The target was a protein from the yeast Metschnikowia that contains a ribonucleases P/MRP subunit Pop8-like domain, and the sequence used may represent that domain alone. The site examined here consisted mostly of helical surface, with some adjoining loop residues.

Target sequence: MSGWHYLRIKITPDPILEQNNRPLYNNIDVDLLTWRSMLTHALGQLYGLLGEASHFDVLVKQTQKPAVEAVVRIQEADVHRFCTSLLNYSCCLSDYLGQEYPVSAYARVVDRLPFLGVVVDETLVRV

The binder was a nanobody of 113 residues, beginning from this sequence: QVQLQESGGGLVQPGGSLRLSCAASGTTYILPRMGWYRQAPGKERELVASIYINGNTNYAESVEGRFTISRDNVKNTLYLQMNSLKPEDTAMYYCRDKFGTSWGQGTQVTVSS

Co-folded model of the target and the binder:
Amino acid sequence: MSGWHYLRIKITPDPILEQNNRPLYNNIDVDLLTWRSMLTHALGQLYGLLGEASHFDVLVKQTQKPAVEAVVRIQEADVHRFCTSLLNYSCCLSDYLGQEYPVSAYARVVDRLPFLGVVVDETLVRV
Amino acid sequence: QVQLQESGGGLVQPGGSLRLSCAASGTTYILPRMGWYRQAPGKERELVASIYINGNTNYAESVEGRFTISRDNVKNTLYLQMNSLKPEDTAMYYCRDKFGTSWGQGTQVTVSS
């Protein structure tokens, strides 16, 4: 049986966005479908169609803006590939959020654990 | 490489409606941004409308209020509903994603009485 890992991932825009347009920064909301598109793209850039086919689930995201963090689950066998895909991944936020966001952003894993309850905090999961 | 196929064009009278479709293939992920472009004879291509994966849209001023862009994220299919068509809307219509490097054949829309 494969084990699941739970990763908390954060999208960090270029600091110039918050510095020059704090209201726009504070309105960022990366929805679950956008998370899936970004992460699949990261996997595909490094590993091609095999990367795109990797199974992961975006389970929860921040509910308060700026909503830039999410928790994904991945099978342990794929964790190394997934994390490696994120190390040099960046994107232009205007591709995902709209033309008013003409800044780069990068993703990083900010926490990882073998089960969901330890990874999330009060801003992500309120059961 | 992502491939896009346009359809739904035709001949229509002024004030009429058409719905264009664009099917995407060659990828397994949901495309972050797609758009419709048009080119009238002797003119440069122009953006007509774009739509993001999160549902945000952009429209050219000349079509705002008359055209509606939409997408089916499961099928990676893009649509353009064109209402209140005018002769000035006559053009070859193309869809494109963020990663497209070439233009396809497009679909012809002709608005004439």

Residues are numbered sequentially along each chain, not by an antibody scheme. All structures were modeled, so every effect on binding should be read as a prediction, not a measurement. Each design was built from the incumbent, the best sequence up to that point, and compared with it.

The first design placed T27N in the binder's CDR1. The starting nanobody had no reliable docked position, so Thr27 had no known partner. The variant was predicted to bind more weakly. It also failed to settle on the target, leaving no contacts to explain the difference.

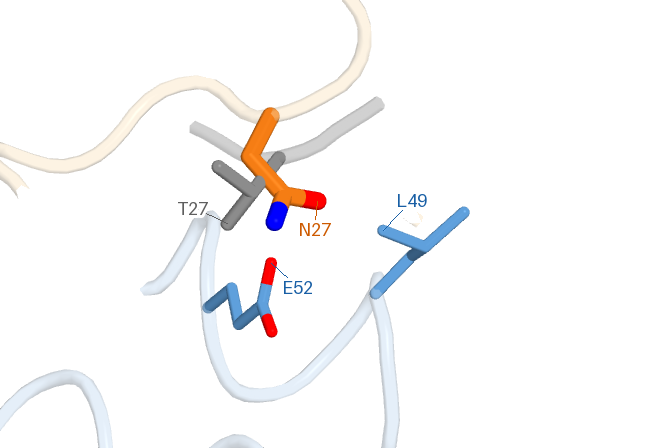
T27N near target Leu49 and Glu52, with the old side chain gray, the new one orange and target residues blue. These views use one predicted model apiece and draw its polar contacts as dashes; the discussion ignores those that don't recur across predictions.

Y29S and R33Y in CDR1 were next combined with N54H in CDR2, again at positions without established contacts. Together they were expected to reduce affinity. The binding mode remained uncertain, and the loss could not be assigned to any one substitution.

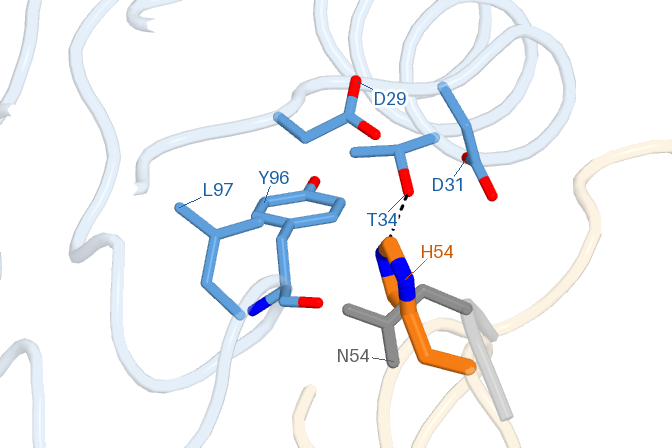
N54H with target Asp31, Thr34, Tyr96 and Leu97.

P32I replaced a CDR1 proline whose partners were likewise undefined. Weaker binding was predicted, with no convincing complex. Proline restricts the backbone, so its removal may have loosened the loop.

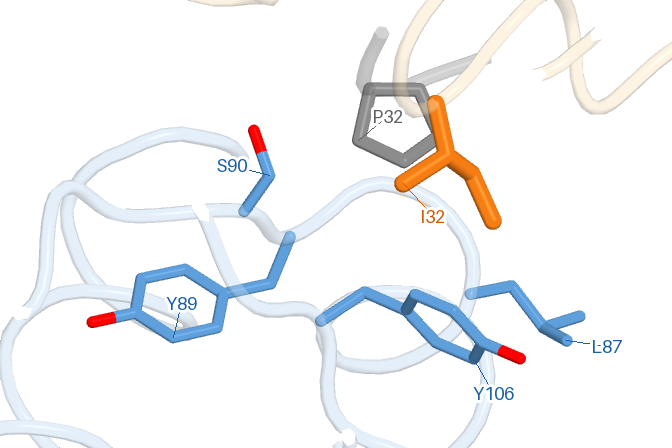
P32I near target Leu87, Tyr89, Ser90 and Tyr106, with the old binder laid onto the new pose.

T28Y put a large aromatic side chain in place of a small CDR1 threonine with no assigned contacts. This design was predicted to bind far more tightly and became the incumbent. A well-defined complex appeared, in which Tyr28 packed against target Leu49, Glu52 and Ala53 while its backbone hydrogen-bonded to Glu52. The broad ring probably anchored the loop by covering nonpolar helical surface that threonine could not span.

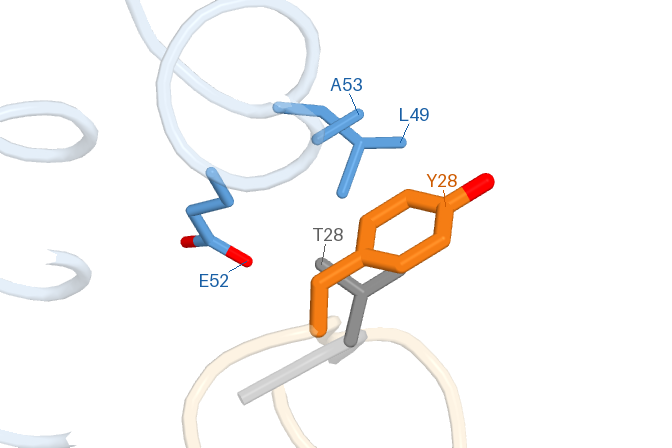
T28Y with target Leu49, Glu52 and Ala53.

T27N was then made in the new incumbent, where Thr27 hydrogen-bonded to target Glu52. The substitution was expected to reduce affinity sharply. The complex became uncertain, perhaps because asparagine, though also polar, could not reproduce the geometry of the hydroxyl's bond in this setting.

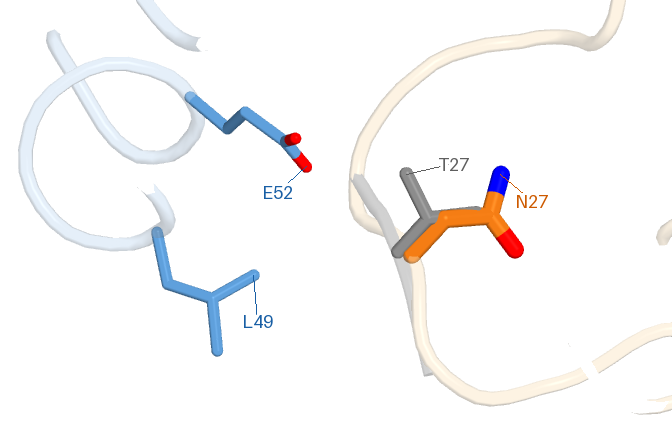
T27N beside target Leu49 and Glu52.

Y28I exchanged the ring lying against target Leu49, Glu52 and Ala53 for a branched aliphatic group. The design was predicted to bind more weakly, and no dependable binding mode remained. Hydrophobicity alone was apparently insufficient without tyrosine's reach and flat face.

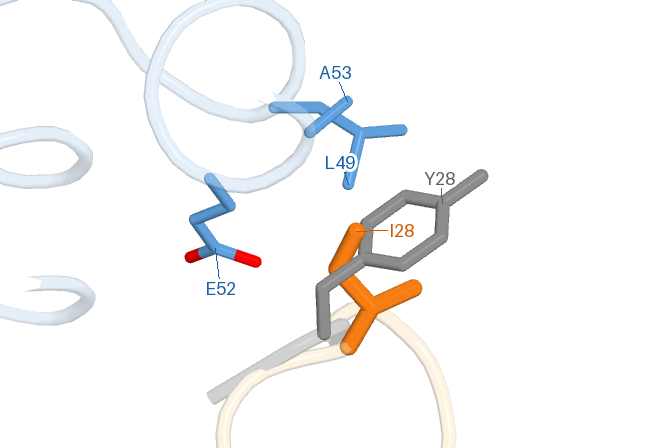
Y28I with target Leu49, Glu52 and Ala53.

Another design joined T27N to F99L and T101D in CDR3. Thr27 had bonded to target Glu52, Phe99 had only grazed target His41, and Thr101 had no consistent partner. The combination was expected to enhance affinity greatly, and all three substitutions passed into a new incumbent. Leu99 packed against target His41 and Asp95, whereas Asn27 merely brushed Leu49 and Glu52, and Asp101 made no lasting contact.

Neighboring binder residues adjusted as well. Arg33 gained packing with target Asp95 and a hydrogen bond to the Ser94 backbone, Tyr29 traded packing on Ser37 for Glu52, and Lys98 lost its packing on Asp95. A better fit of the flexible leucine was a plausible cause, especially as T27N alone had been unfavorable, but its contribution was not isolated.

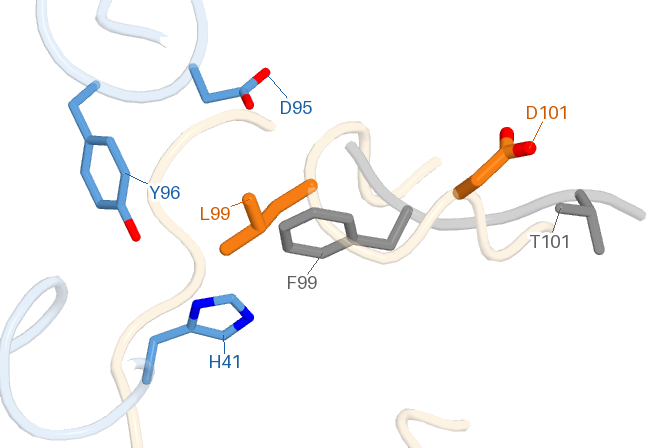
F99L and T101D with target His41, Asp95 and Tyr96.

Y28S, L99F and D101S altered the tyrosine on target Leu49, Glu52 and Ala53, the leucine on His41 and Asp95, and an aspartate without steady contacts. Much weaker binding was predicted. The nanobody lost its defined placement, plausibly because two packing sites were disturbed at once, although their shares could not be separated.

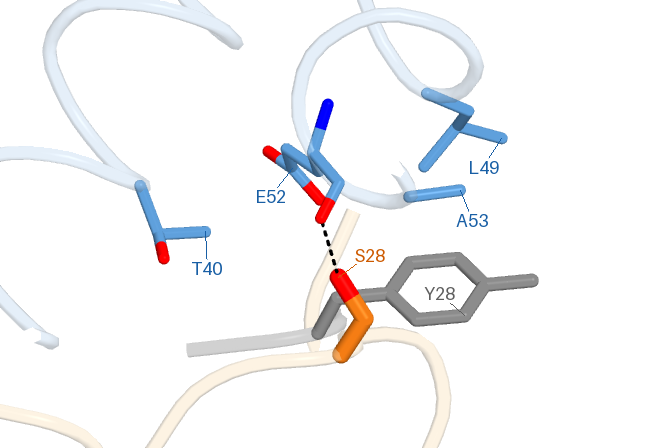
Y28S with target Thr40, Leu49, Glu52 and Ala53.

P32L, R33E and I53F spanned CDR1 and CDR2. Pro32 had rested on target Tyr96, Arg33 had engaged the Ser94 backbone and Asp95, and Ile53 had packed against Leu33 and Thr34. The set was expected to reduce affinity greatly and yielded no reliable complex. Placing a negative glutamate near target Asp95 may have caused repulsion, but the other substitutions could also have been responsible.

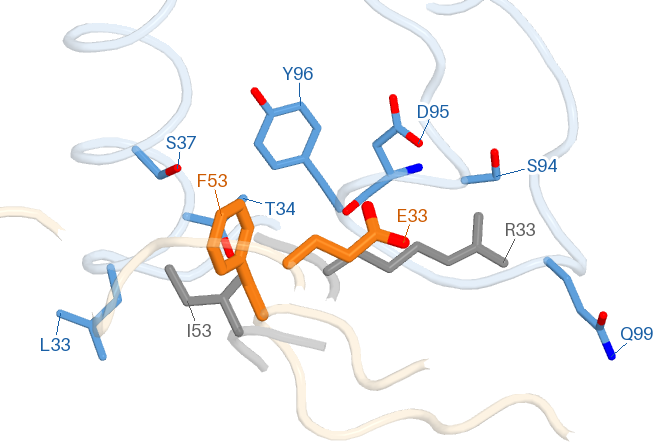
I53F and R33E with target Leu33, Thr34, Ser94 and Asp95.

In the design carrying P32N, N54V and L99Y, the original residues had respectively touched target Tyr96, hydrogen-bonded to the Leu97 backbone, and packed on His41 and Asp95. It was predicted to bind far more weakly. Its orientation could not be established. Valine's side chain cannot hydrogen-bond, asparagine lacks proline's rigidity and tyrosine is bulkier than leucine, so any of the three might have contributed.

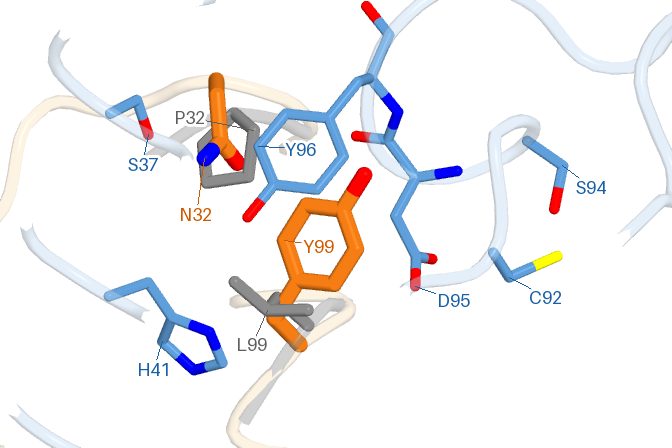
L99Y and P32N near target His41, Asp95 and Tyr96, with the variant laid onto the incumbent's pose.

Y28I was also made in the current incumbent, where the tyrosine still covered target Leu49, Glu52 and Ala53. The expected effect was a large reduction in affinity. Ile28 kept no persistent contact with the target, suggesting that the rest of the interface could not compensate for the missing ring.

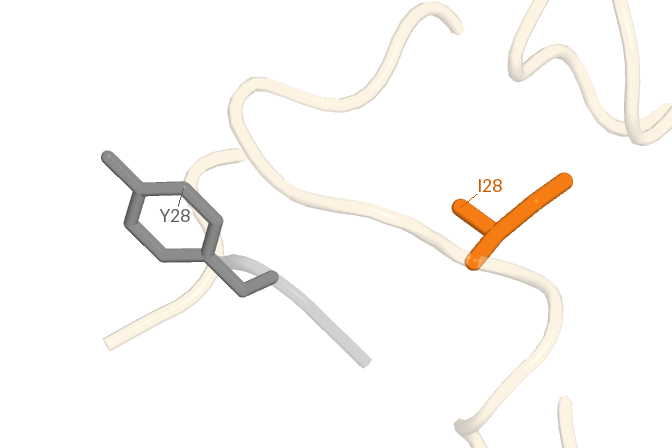
Y28I, with the old binder laid onto the new pose and no target residue close enough to be drawn.

Y29Q, P32Y and I53F changed the residues that packed, in turn, on target Thr40, His41 and Glu52, on Tyr96, and on Leu33 and Thr34. This variant was predicted to bind much more weakly. No credible docking emerged. Removing one ring while adding two elsewhere may have spoiled the fit between the surfaces.

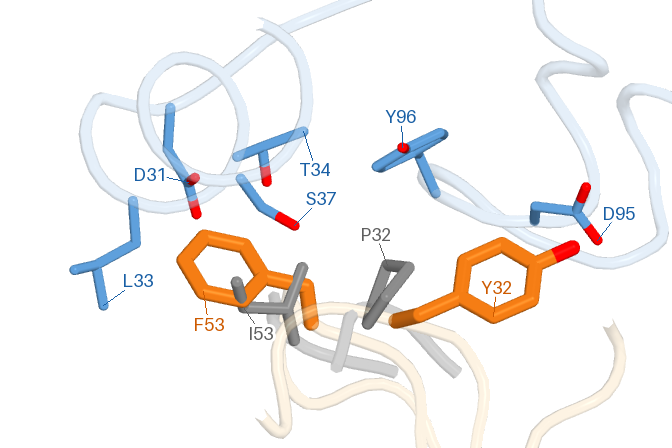
P32Y and I53F near target Leu33, Thr34 and Tyr96, with the variant laid onto the incumbent's pose.

L99P acted alone on the CDR3 leucine that lay against target His41 and Asp95. It was expected to reduce affinity markedly. Pro99 retained only His41, and binder Arg33 lost its hydrogen bond to the Ser94 backbone. Although Arg33 formed a salt bridge with target Asp95 and binder Lys98 gained packing there, these apparently could not offset a shorter side chain and a constrained loop.

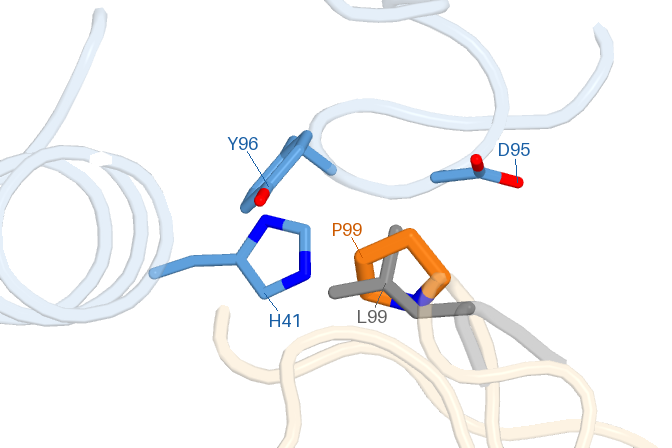
L99P with target His41, Asp95 and Tyr96.

L99H set a polar ring in the same place, where leucine had met target His41 and Asp95. Far weaker binding was predicted. His99 kept both partners, yet binder Arg33 lost its bond to the Ser94 backbone, and binder Tyr52 and Asn54 lost, respectively, their packing and hydrogen bond with target Leu97. Leucine's shape therefore seemed to matter partly by letting the other loops seat properly.

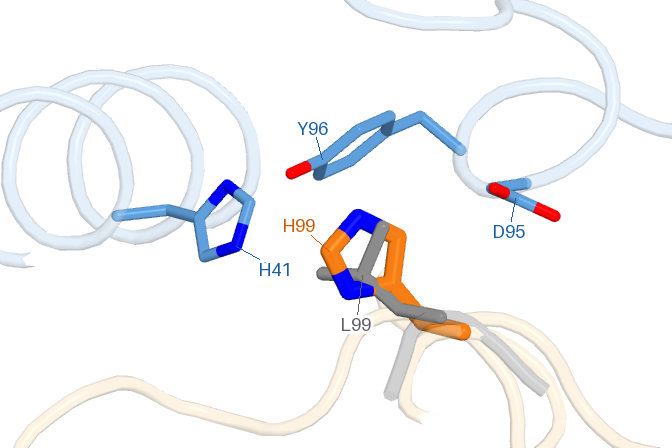
L99H with target His41, Asp95 and Tyr96.

Y29H reduced the size of the CDR1 ring that packed on target Thr40, His41 and Glu52. The design was predicted to bind about as tightly as the incumbent, which was retained. His29 gave up Glu52 but packed on Ser37, Thr40 and His41, and hydrogen-bonded to both the side chain and backbone of Ser37. Binder Asn73 gained contact with target Leu33, while binder Lys98 lost its salt bridge to Asp95. Gains and losses appeared to balance.

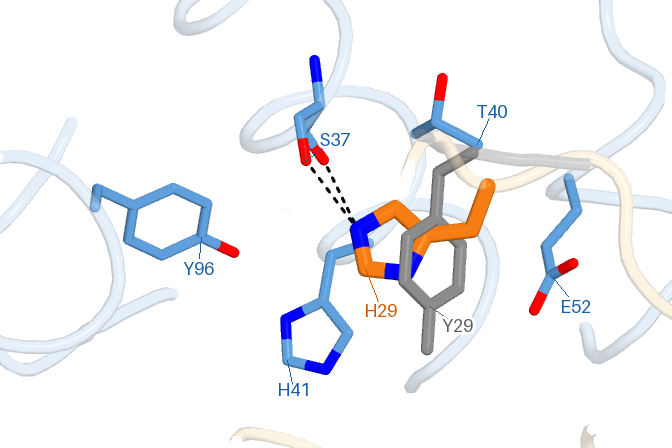
Y29H with target Ser37, Thr40, His41 and Glu52.

Y52G removed a CDR2 side chain that lay along the target from Ser94 to Gly98 and hydrogen-bonded to the backbones of Ser94 and Gln99. Affinity was expected to fall steeply. Gly52 made no stable contact, binder Arg33 lost its hold on Ser94 and Asp95, and binder Asn54 lost its bond to Leu97. The tyrosine probably both supplied contact surface and positioned its neighbors.

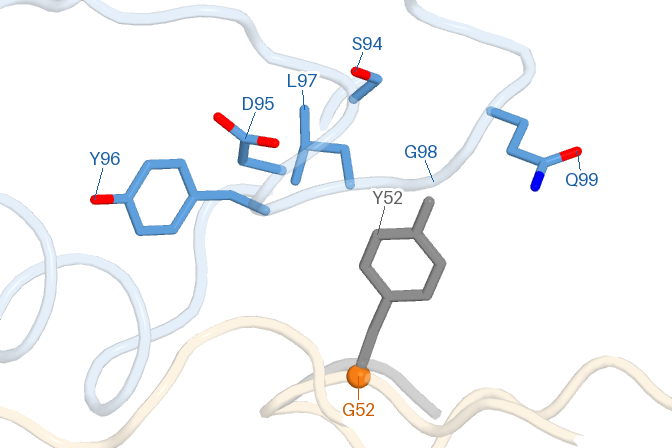
Y52G with target residues Ser94 through Gln99.

Y29E, R33K and N56S replaced the tyrosine on target Thr40, His41 and Glu52, the arginine at Ser94 and Asp95, and a CDR2 asparagine bonded to the Leu97 backbone. The design was predicted to bind far more weakly and had no well-defined position. Glutamate may have been repelled by target Glu52, while lysine and serine may have failed to reproduce the original hydrogen bonds.

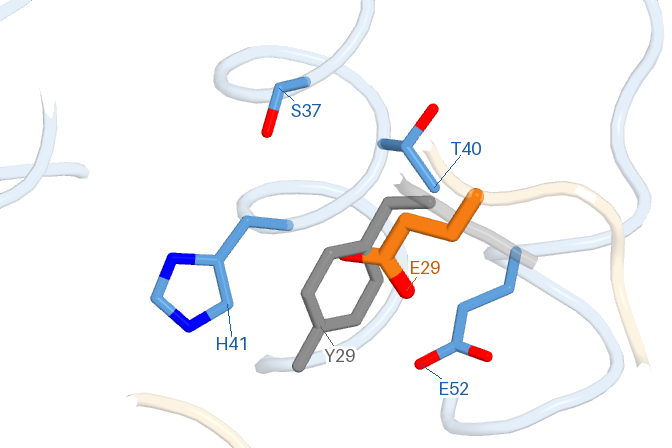
Y29E with target Ser37, Thr40, His41 and Glu52.

I53F, made on its own, enlarged the CDR2 residue resting on target Leu33 and Thr34. It was expected to reduce affinity greatly. The defined complex disappeared, suggesting that this spot accommodated isoleucine but not a phenyl ring. This substitution might thus have sufficed to impair both earlier combinations that contained it.

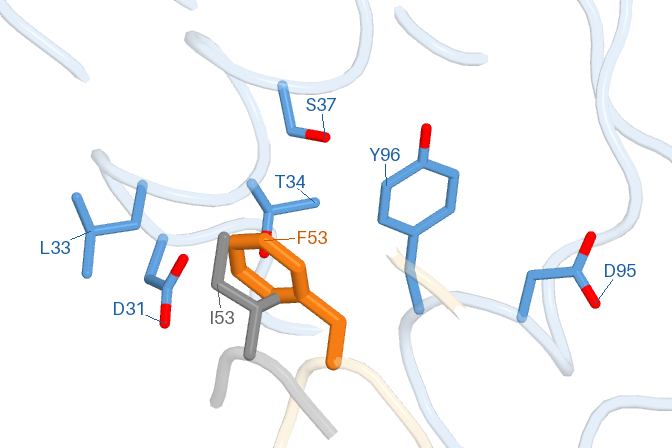
I53F with target Leu33, Thr34, Ser37 and Tyr96.

The best design overall carried T27N, T28Y, F99L and T101D. It had a confidently modeled interface and was predicted to bind far more tightly than the starting nanobody.

Final sequence: QVQLQESGGGLVQPGGSLRLSCAASGNYYILPRMGWYRQAPGKERELVASIYINGNTNYAESVEGRFTISRDNVKNTLYLQMNSLKPEDTAMYYCRDKLGDSWGQGTQVTVSS

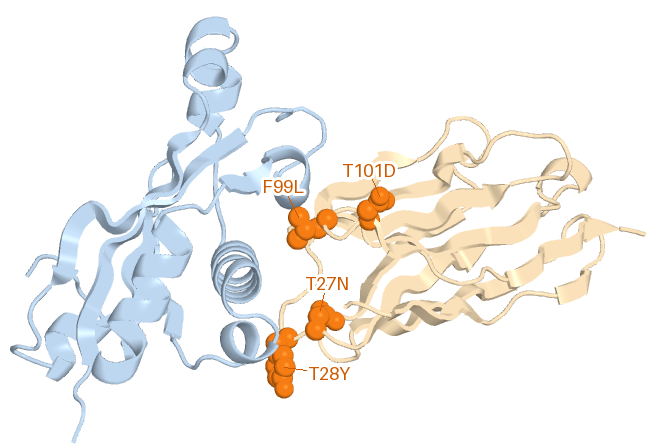
The final complex, with the target pale blue, the binder pale orange and side chains differing from the start as orange spheres.

The predictions favored a binder that joined the target's helical surface to the stretch from Ser94 to Gln99. Single substitutions supported tyrosine at binder position 28 over target Leu49, Glu52 and Ala53, tyrosine at 52 along Ser94 to Gln99, a compact aliphatic isoleucine at 53 against Leu33 and Thr34, and leucine at 99 against His41 and Asp95. Position 29 accepted either tyrosine or histidine.

Less directly, the models favored keeping binder Pro32 on target Tyr96, Arg33 and Lys98 near the acidic Asp95, Asn54 and Asn56 bonded to the Leu97 backbone, and the Ile30 backbone bonded to Ser37. Asn27 and Asp101 had no demonstrated benefit of their own. The predictions argued against shrinking the tyrosines at 28 and 52, placing phenylalanine at 53, or using proline or histidine at 99. Acidic side chains facing target Glu52 or Asp95 also looked unfavorable, though they were tested only in combinations.